# Fitting a helical minibinder to a sulfur carrier protein

Exposed beta strands and loops pose a mixed chemical problem: a binder must cover hydrophobic side chains while satisfying the polar groups, many in the backbone, that lie beside them. Here that surface belongs to a bacterial molybdopterin synthase sulfur carrier subunit. All structures and effects described are computed, and none has been confirmed by experiment.

Target sequence: MAHVTITAALARYTNGKTQFEYPNVATIKQLIRAFSEEFPEIKPHLEEGAAYAIDGQLFQESLLEPIQPDSEVHILPQLAGG

Starting binder, 67 residues: SLQFVRKAARIFADYGRKIERARRRARREGASEGEVNRRVAEALDFAVTTLTEFMPKVVKFRLEREQ

Folding the sequences together gives this model.
């Protein structure tokens, strides 16, 4: 299970929940897809310009980064346009 | 590490670019100087608050796991 943590800024799209687990995700792209399918309103905040910490390493705009079955992933939302 | 610092700095710069873009958009839409300043302050507050929550958690993870 990949373990996902979001900032409080995104919690209004997830009913206040900030920690999540997703099975069978091998890349950041798969993780974002699974997360966005569960919480569709969060999708605009994750698609472009969002940053990720995967097991303490920072990535931005790189959706093919691999994740391990029990990786800790932190999501930094981008400033929404609009 | 140097790579981590460079990536963190890029994230900060990206926020700055988005705030400046929002400032320019507000001026093009005819917003008053006060309105522009208010919108910039709100965007800056979002960036500072979000980064202040995010970055320490990542740094703590690195210090506890990468030795």
């Amino acid at each position: 299970m990949a373990h996902v943590t979001i900032t409080a800024a995104l919690a209004r799209y997830t009913n206040g929940k900030t920690q999540f687990e997703y099975p069978n995700v091998a890349t950041i792209k798969q993780l974002i897809r699974a997360f966005s399918e569960e919480f569709p309103e969060i999708k605009p905040h994750l698609e472009e310009g969002a940053a990720y910490a995967i097991d303490g390493q920072l990535f931005q705009e790189s959706l093919l980064e691999p994740i391990q079955p029990d990786s800790e992933v932190h999501i930094l939302p981008q400033l929404a346009g609009g | 590490s140097l790579q981590f610092v460079r990536k963190a700095a890029r994230i900060f710069a990206d926020y700055g670019r988005k705030i400046e873009r929002a400032r320019r958009r507000a001026r093009r839409e005819g917003a008053s100087e006060g309105e522009v300043n208010r919108r910039v302050a709100e965007a800056l507050d979002f960036a500072v608050t979000t980064l202040t929550e995010f970055m320490p958690k990542v740094v703590k993870f690195r210090l506890e796991r990468e030795q």

The binder presents two helices. From helix 1, F4, K7 and I11 meet target L58, while D14, Y15 and K18 lie along the target's P77–Q78 loop. Helix 2 runs from target L79, across the strand bearing H74 and L76, to the loop at D55 and G56. Each trial mutates the current lead, initially this starting binder.

## Trial 1: K7L

The binder with K7L is predicted to underperform the current lead by a wide margin. In helix 1, K7 rests against target L58 and hydrogen-bonds to its backbone. Leucine cannot make that bond, but the variant has no reliable modelled placement, so the cause remains uncertain.

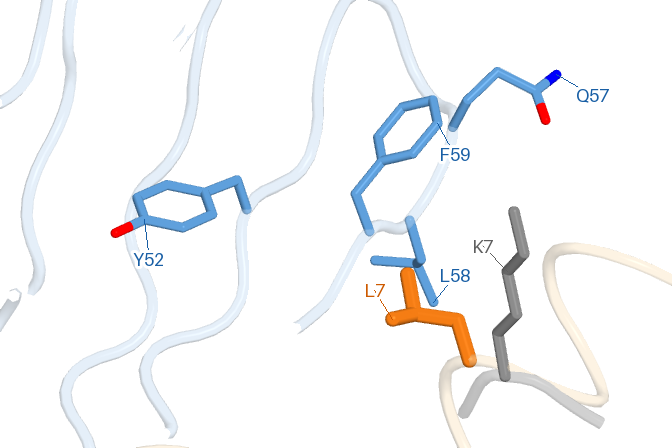
K7L overlaid on the earlier pose near target Y52, Q57, L58 and F59, with the old side chain gray, the new one orange and target residues blue. Only one of the repeated predictions is pictured each time, with dashes for its possible hydrogen bonds; some don't hold up in repeat predictions, and the text doesn't count them.

## Trial 2: R21Q + E66N

The R21Q + E66N variant is predicted to bind more strongly than the current lead. Position 21 in helix 1 and position 66 in the terminal loop both exchange a charge for a neutral amide. Neither steadily touches the target before or after, so contacts do not explain the gain. This variant becomes the lead.

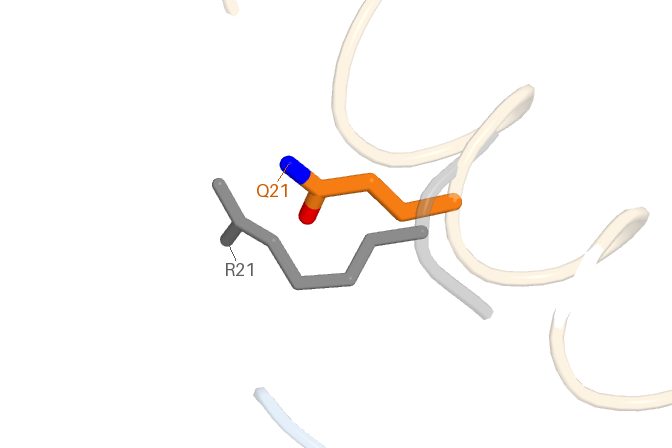
R21Q, with no target residue close enough to draw.

## Trial 3: F54K + V58I

With F54K + V58I, the complex is expected to form far less readily, and its arrangement becomes uncertain. In helix 2, F54 covers target A53, L58, H74, I75 and L76, while V58 meets A53 and G56. Burying lysine's charge in this largely nonpolar patch is probably costly, although the bulkier isoleucine may contribute.

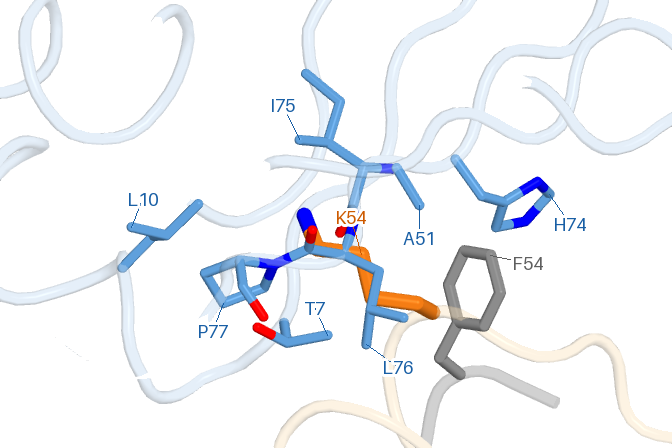
F54K overlaid on the earlier pose near target A51, H74, I75 and L76.

## Trial 4: Y15W + F46T

Y15W + F46T sharply decreases predicted affinity and leaves no dependable pose. The binder's Y15 and F46 approach target L79 from opposite helices; Y15 also hydrogen-bonds to the P77 backbone, and F46 touches A9. Tryptophan removes the hydroxyl and threonine removes an aromatic ring, so either could be responsible.

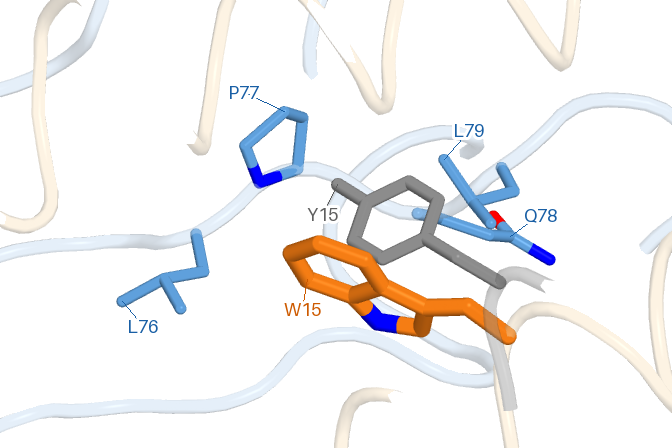
Y15W beside target L76, P77, Q78 and L79.

## Trial 5: I19V + K57R

The binder with I19V + K57R is predicted to underperform the current lead. Either side chain at 19 only grazes target L79. In helix 2, R57 retains lysine's contact with target H74 and adds a hydrogen bond to the I6 backbone, while binder A43 loses L79. An added bond does not guarantee a better interface.

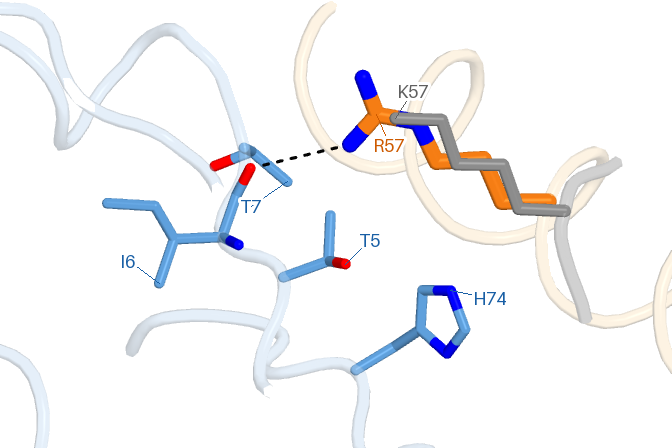
K57R near target T5, I6, T7 and H74.

## Trial 6: F61I

The F61I variant is expected to show stronger binding than the current lead. Late in helix 2, isoleucine keeps the ring's contacts with target D55 and G56 but gives up E72, and binder R65 gains a salt bridge to D55. The smaller side chain may let this end of the helix settle against the loop. F61I is carried forward.

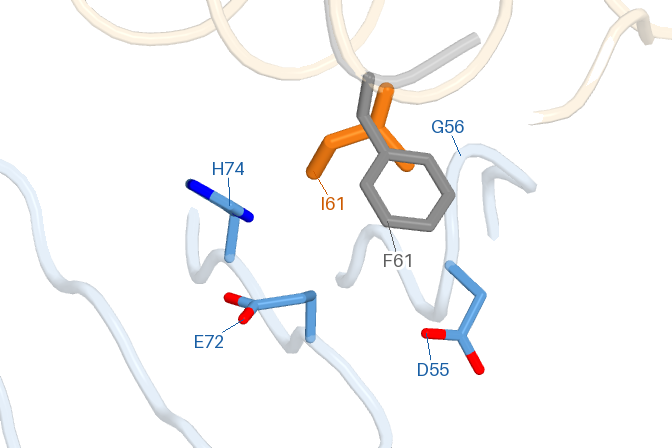
F61I near target D55, G56, E72 and H74.

## Trial 7: D14N + I61P

With D14N + I61P, the modelled complex forms far less readily. N14 preserves aspartate's hydrogen bond to target Q60, whereas P61 loses D55 and G56. Binder I11, R25 and R65 also lose contacts. Proline lacks the backbone NH that a helix needs, making it the likelier cause.

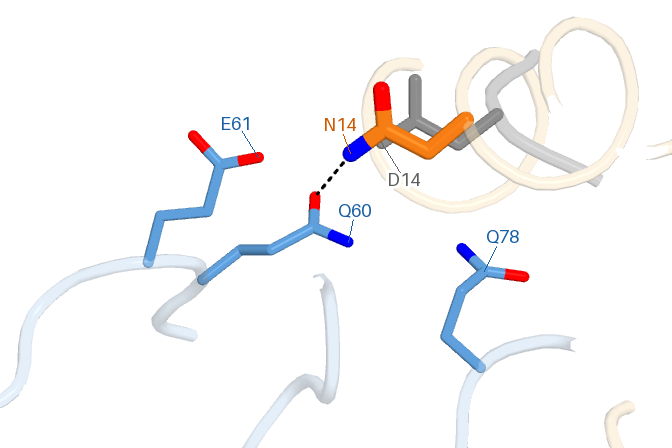
D14N near target Q60, E61 and Q78.

## Trial 8: R25E

R25E decreases the binder's predicted affinity. From helix 1, R25 hydrogen-bonds to the backbone of G81 in the target's tail, while E25 makes no steady contact. Glutamate is shorter and cannot donate a bond to a carbonyl, which plausibly explains the decline.

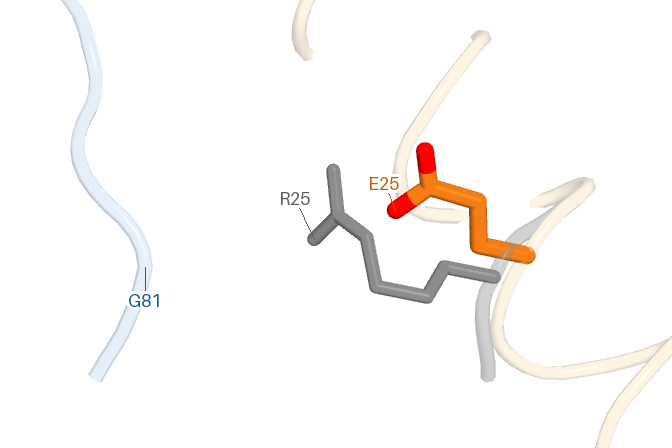
R25E near target G81.

## Trial 9: D14I + R62K

The binder with D14I + R62K is predicted to fall far below the current lead, with no trustworthy placement. Isoleucine cannot reproduce the bond from D14 to target Q60. Lysine keeps the charge of R62, in helix 2, but may miss its bond to the target's G56 backbone. The two effects cannot be separated.

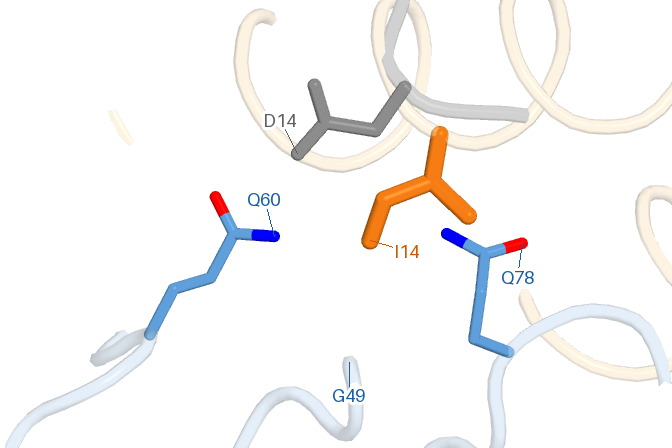
D14I overlaid on the earlier pose near target G49, Q60 and Q78.

## Trial 10: K57F

The K57F variant is predicted to bind much more weakly than the current lead. Phenylalanine still touches target H74, but contacts shift elsewhere: binder K18 gains a salt bridge to E48 and F46 reaches L10 and H45, while I11 loses Q60 and Y15 loses L76 and L79. The rigid ring may displace the binder in a way that flexible lysine does not.

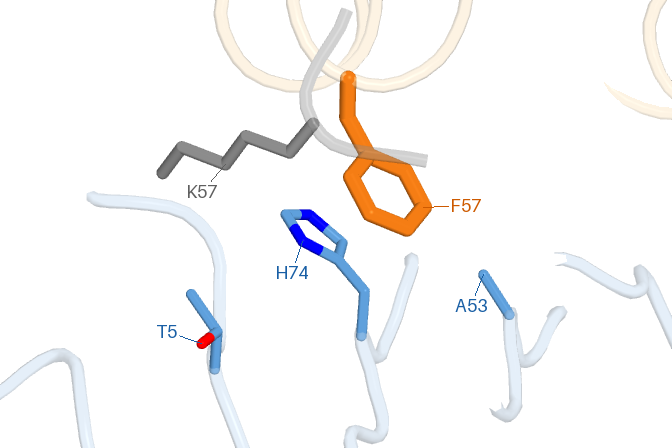
K57F near target T5, A53 and H74.

## Trial 11: F46Y + I61V

With F46Y + I61V, the complex is expected to form less readily. Y46 keeps target A9 and L79, and V61 keeps D55 while trading G56 for E72. Binder V58 and Q67 gain contacts, but Y15, A43 and T50 each lose one along the target's P77–L79 loop. That loosening may matter, though neither mutation is isolated.

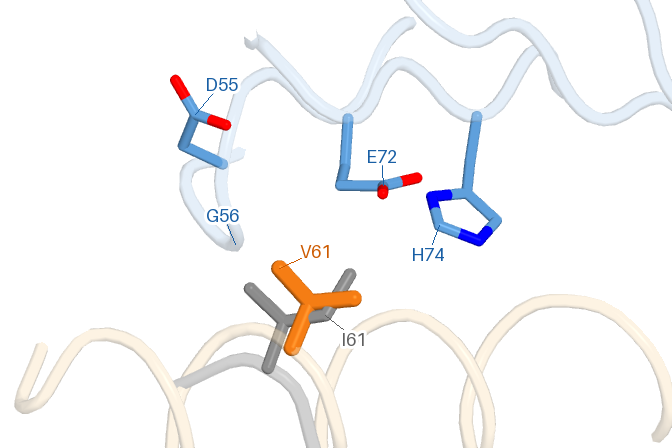
I61V near target D55, G56, E72 and H74.

## Trial 12: I11N + K18H

I11N + K18H greatly decreases predicted affinity, and the binding geometry is unresolved. In helix 1, I11 covers target A51, L58 and Q60, while K18 lies along Q78 and L79. Asparagine makes the first position polar and histidine shortens the second, so both could reduce nonpolar packing.

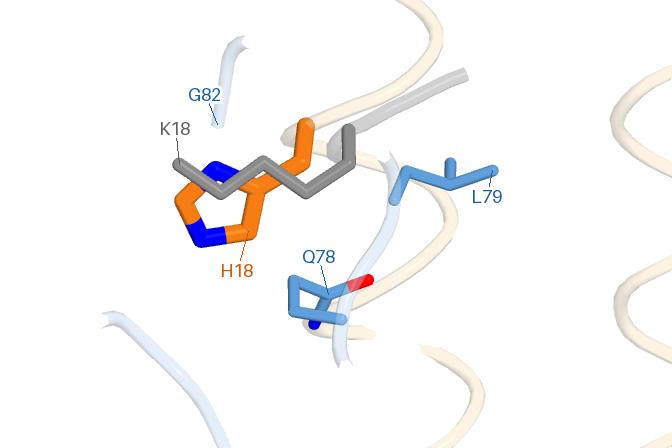
K18H overlaid on the earlier pose near target Q78, L79 and G82.

## Trial 13: R10S + Y15D

The binder with R10S + Y15D is predicted to underperform the current lead badly, without a credible pose. Binder R10 only brushes target Q60, whereas Y15 spans L76 to L79. Aspartate replaces that ring with a short, charged group. Together with trial 4, this suggests that tyrosine matters, although both tests include a second mutation.

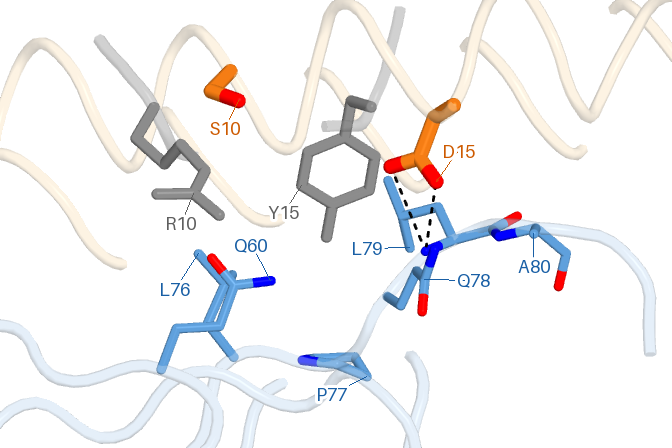
Y15D and R10S near target Q60 and L76 through A80.

## Trial 14: R25E + T50N

The R25E + T50N variant is predicted to bind more strongly than the current lead. E25 again loses the bond to target G81. In helix 2, T50 rests against target T7, L76 and P77; N50 gives up L76, keeps P77 and hydrogen-bonds to T7. Binder F46 also gains P77 and Q78.

Because R25E alone was unfavorable in the same lead, the gain points to T50N, whose amide seems well matched to the T7 hydroxyl. Both mutations are carried forward.

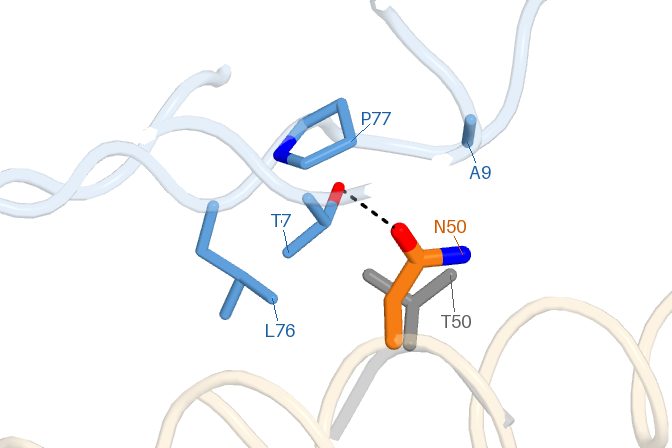
T50N near target T7, A9, L76 and P77.

## Trial 15: K7W + A8W

With K7W + A8W, the modelled complex forms far less readily. Binder W7 keeps the backbone bond to target L58 and extends to F59 and Q60, while W8 presses on L58, which alanine scarcely reached. Binder R10 gains a salt bridge to E61, but I11 loses Q60. Despite the added contacts, adjacent indoles may crowd helix 1 out of position.

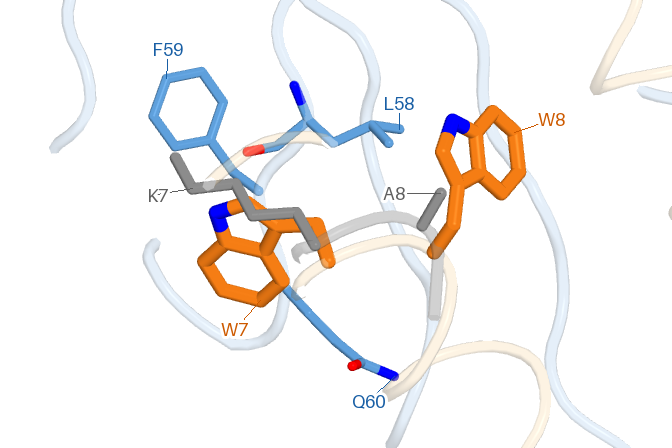
K7W and A8W near target L58, F59 and Q60.

## Trial 16: D14H + L51V

D14H + L51V strongly decreases predicted affinity and leaves the pose undetermined. Histidine replaces the carboxylate bonded to target Q60. Binder L51 has only marginal contact with L76, but valine is less favorable in a helix and could disturb the binder itself. Either change may contribute.

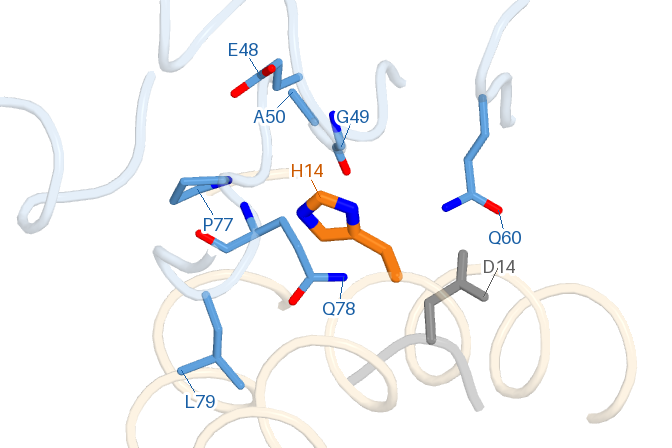
D14H overlaid on the earlier pose near target E48, G49, Q60 and Q78.

## Trial 17: L51M

The binder with L51M is predicted to match the current lead. The longer, flexible methionine makes fuller contact with target L76, yet brings no clear benefit. The lead retains leucine.

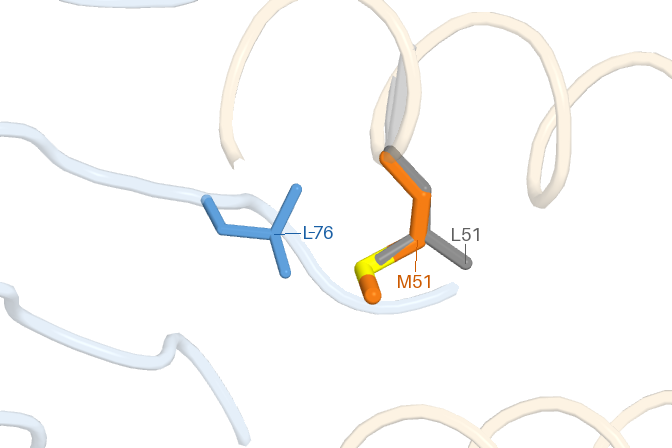
L51M beside target L76.

## Trial 18: I61P

The I61P variant is expected to show much weaker binding than the current lead. In this lead I61 touches target D55, G56 and E72. Proline loses them all, and binder R65 loses its salt bridge to D55. Proline alone thus suffices for a large decline, probably by distorting helix 2, which leaves the effect of D14N in trial 7 unknown.

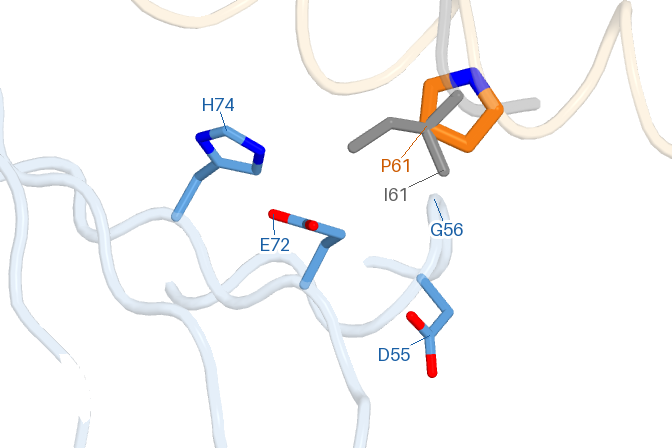
I61P near target D55, G56, E72 and H74.

## Trial 19: K7D

With K7D, the complex is expected to form about as readily as before. Aspartate still touches target L58 but loses the backbone hydrogen bond, so neither that bond nor a positive charge appears essential here. Given the earlier leucine and tryptophan variants, position 7 may simply prefer a hydrophilic residue. The lead keeps lysine.

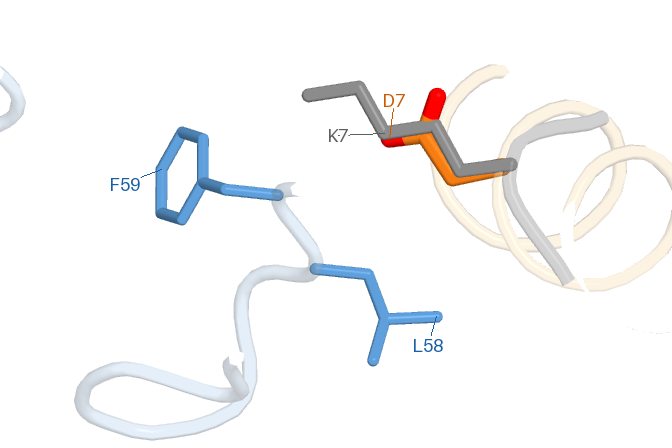
K7D near target L58 and F59.

## The resulting binder

The best design is the lead from trial 14, carrying R21Q + R25E + T50N + F61I + E66N. It is predicted to bind far better than the starting binder, with a confidently modelled interface.

Final sequence: SLQFVRKAARIFADYGRKIEQARREARREGASEGEVNRRVAEALDFAVTNLTEFMPKVVKIRLERNQ

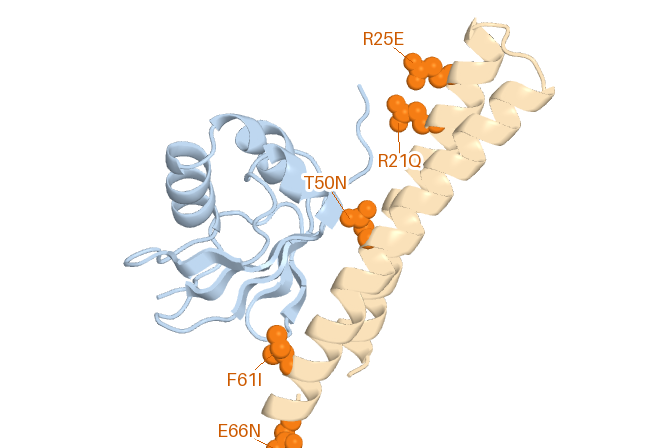
The whole final complex, with the target pale blue, the binder pale orange and side chains that differ from the start as orange spheres.

## What this target asks of a binder

The predictions favor a hydrophobic center, with binder I11 and F54 over the target's A51, A53, L58 and L76, and aromatic Y15 and F46 along its P77–L79 loop. Support for these residues comes from their contacts and from paired mutations, so their individual importance is inferred. The same holds for D14, bonded to target Q60, for K18 along Q78 and L79, and for R62, bonded to the G56 backbone.

The clearer preferences are for asparagine at binder position 50, facing target T7, lysine at 57 beside H74, and isoleucine at 61, which accompanies a salt bridge from R65 to target D55. Position 7 accepts lysine or aspartate, and position 51 leucine or methionine.

The predictions disfavor proline at 61, phenylalanine at 57, leucine at 7, paired tryptophans at 7 and 8, and probably charged or small polar replacements in the hydrophobic center. Extra contacts appear to offer little when they come at the expense of those already holding the two helices against the target.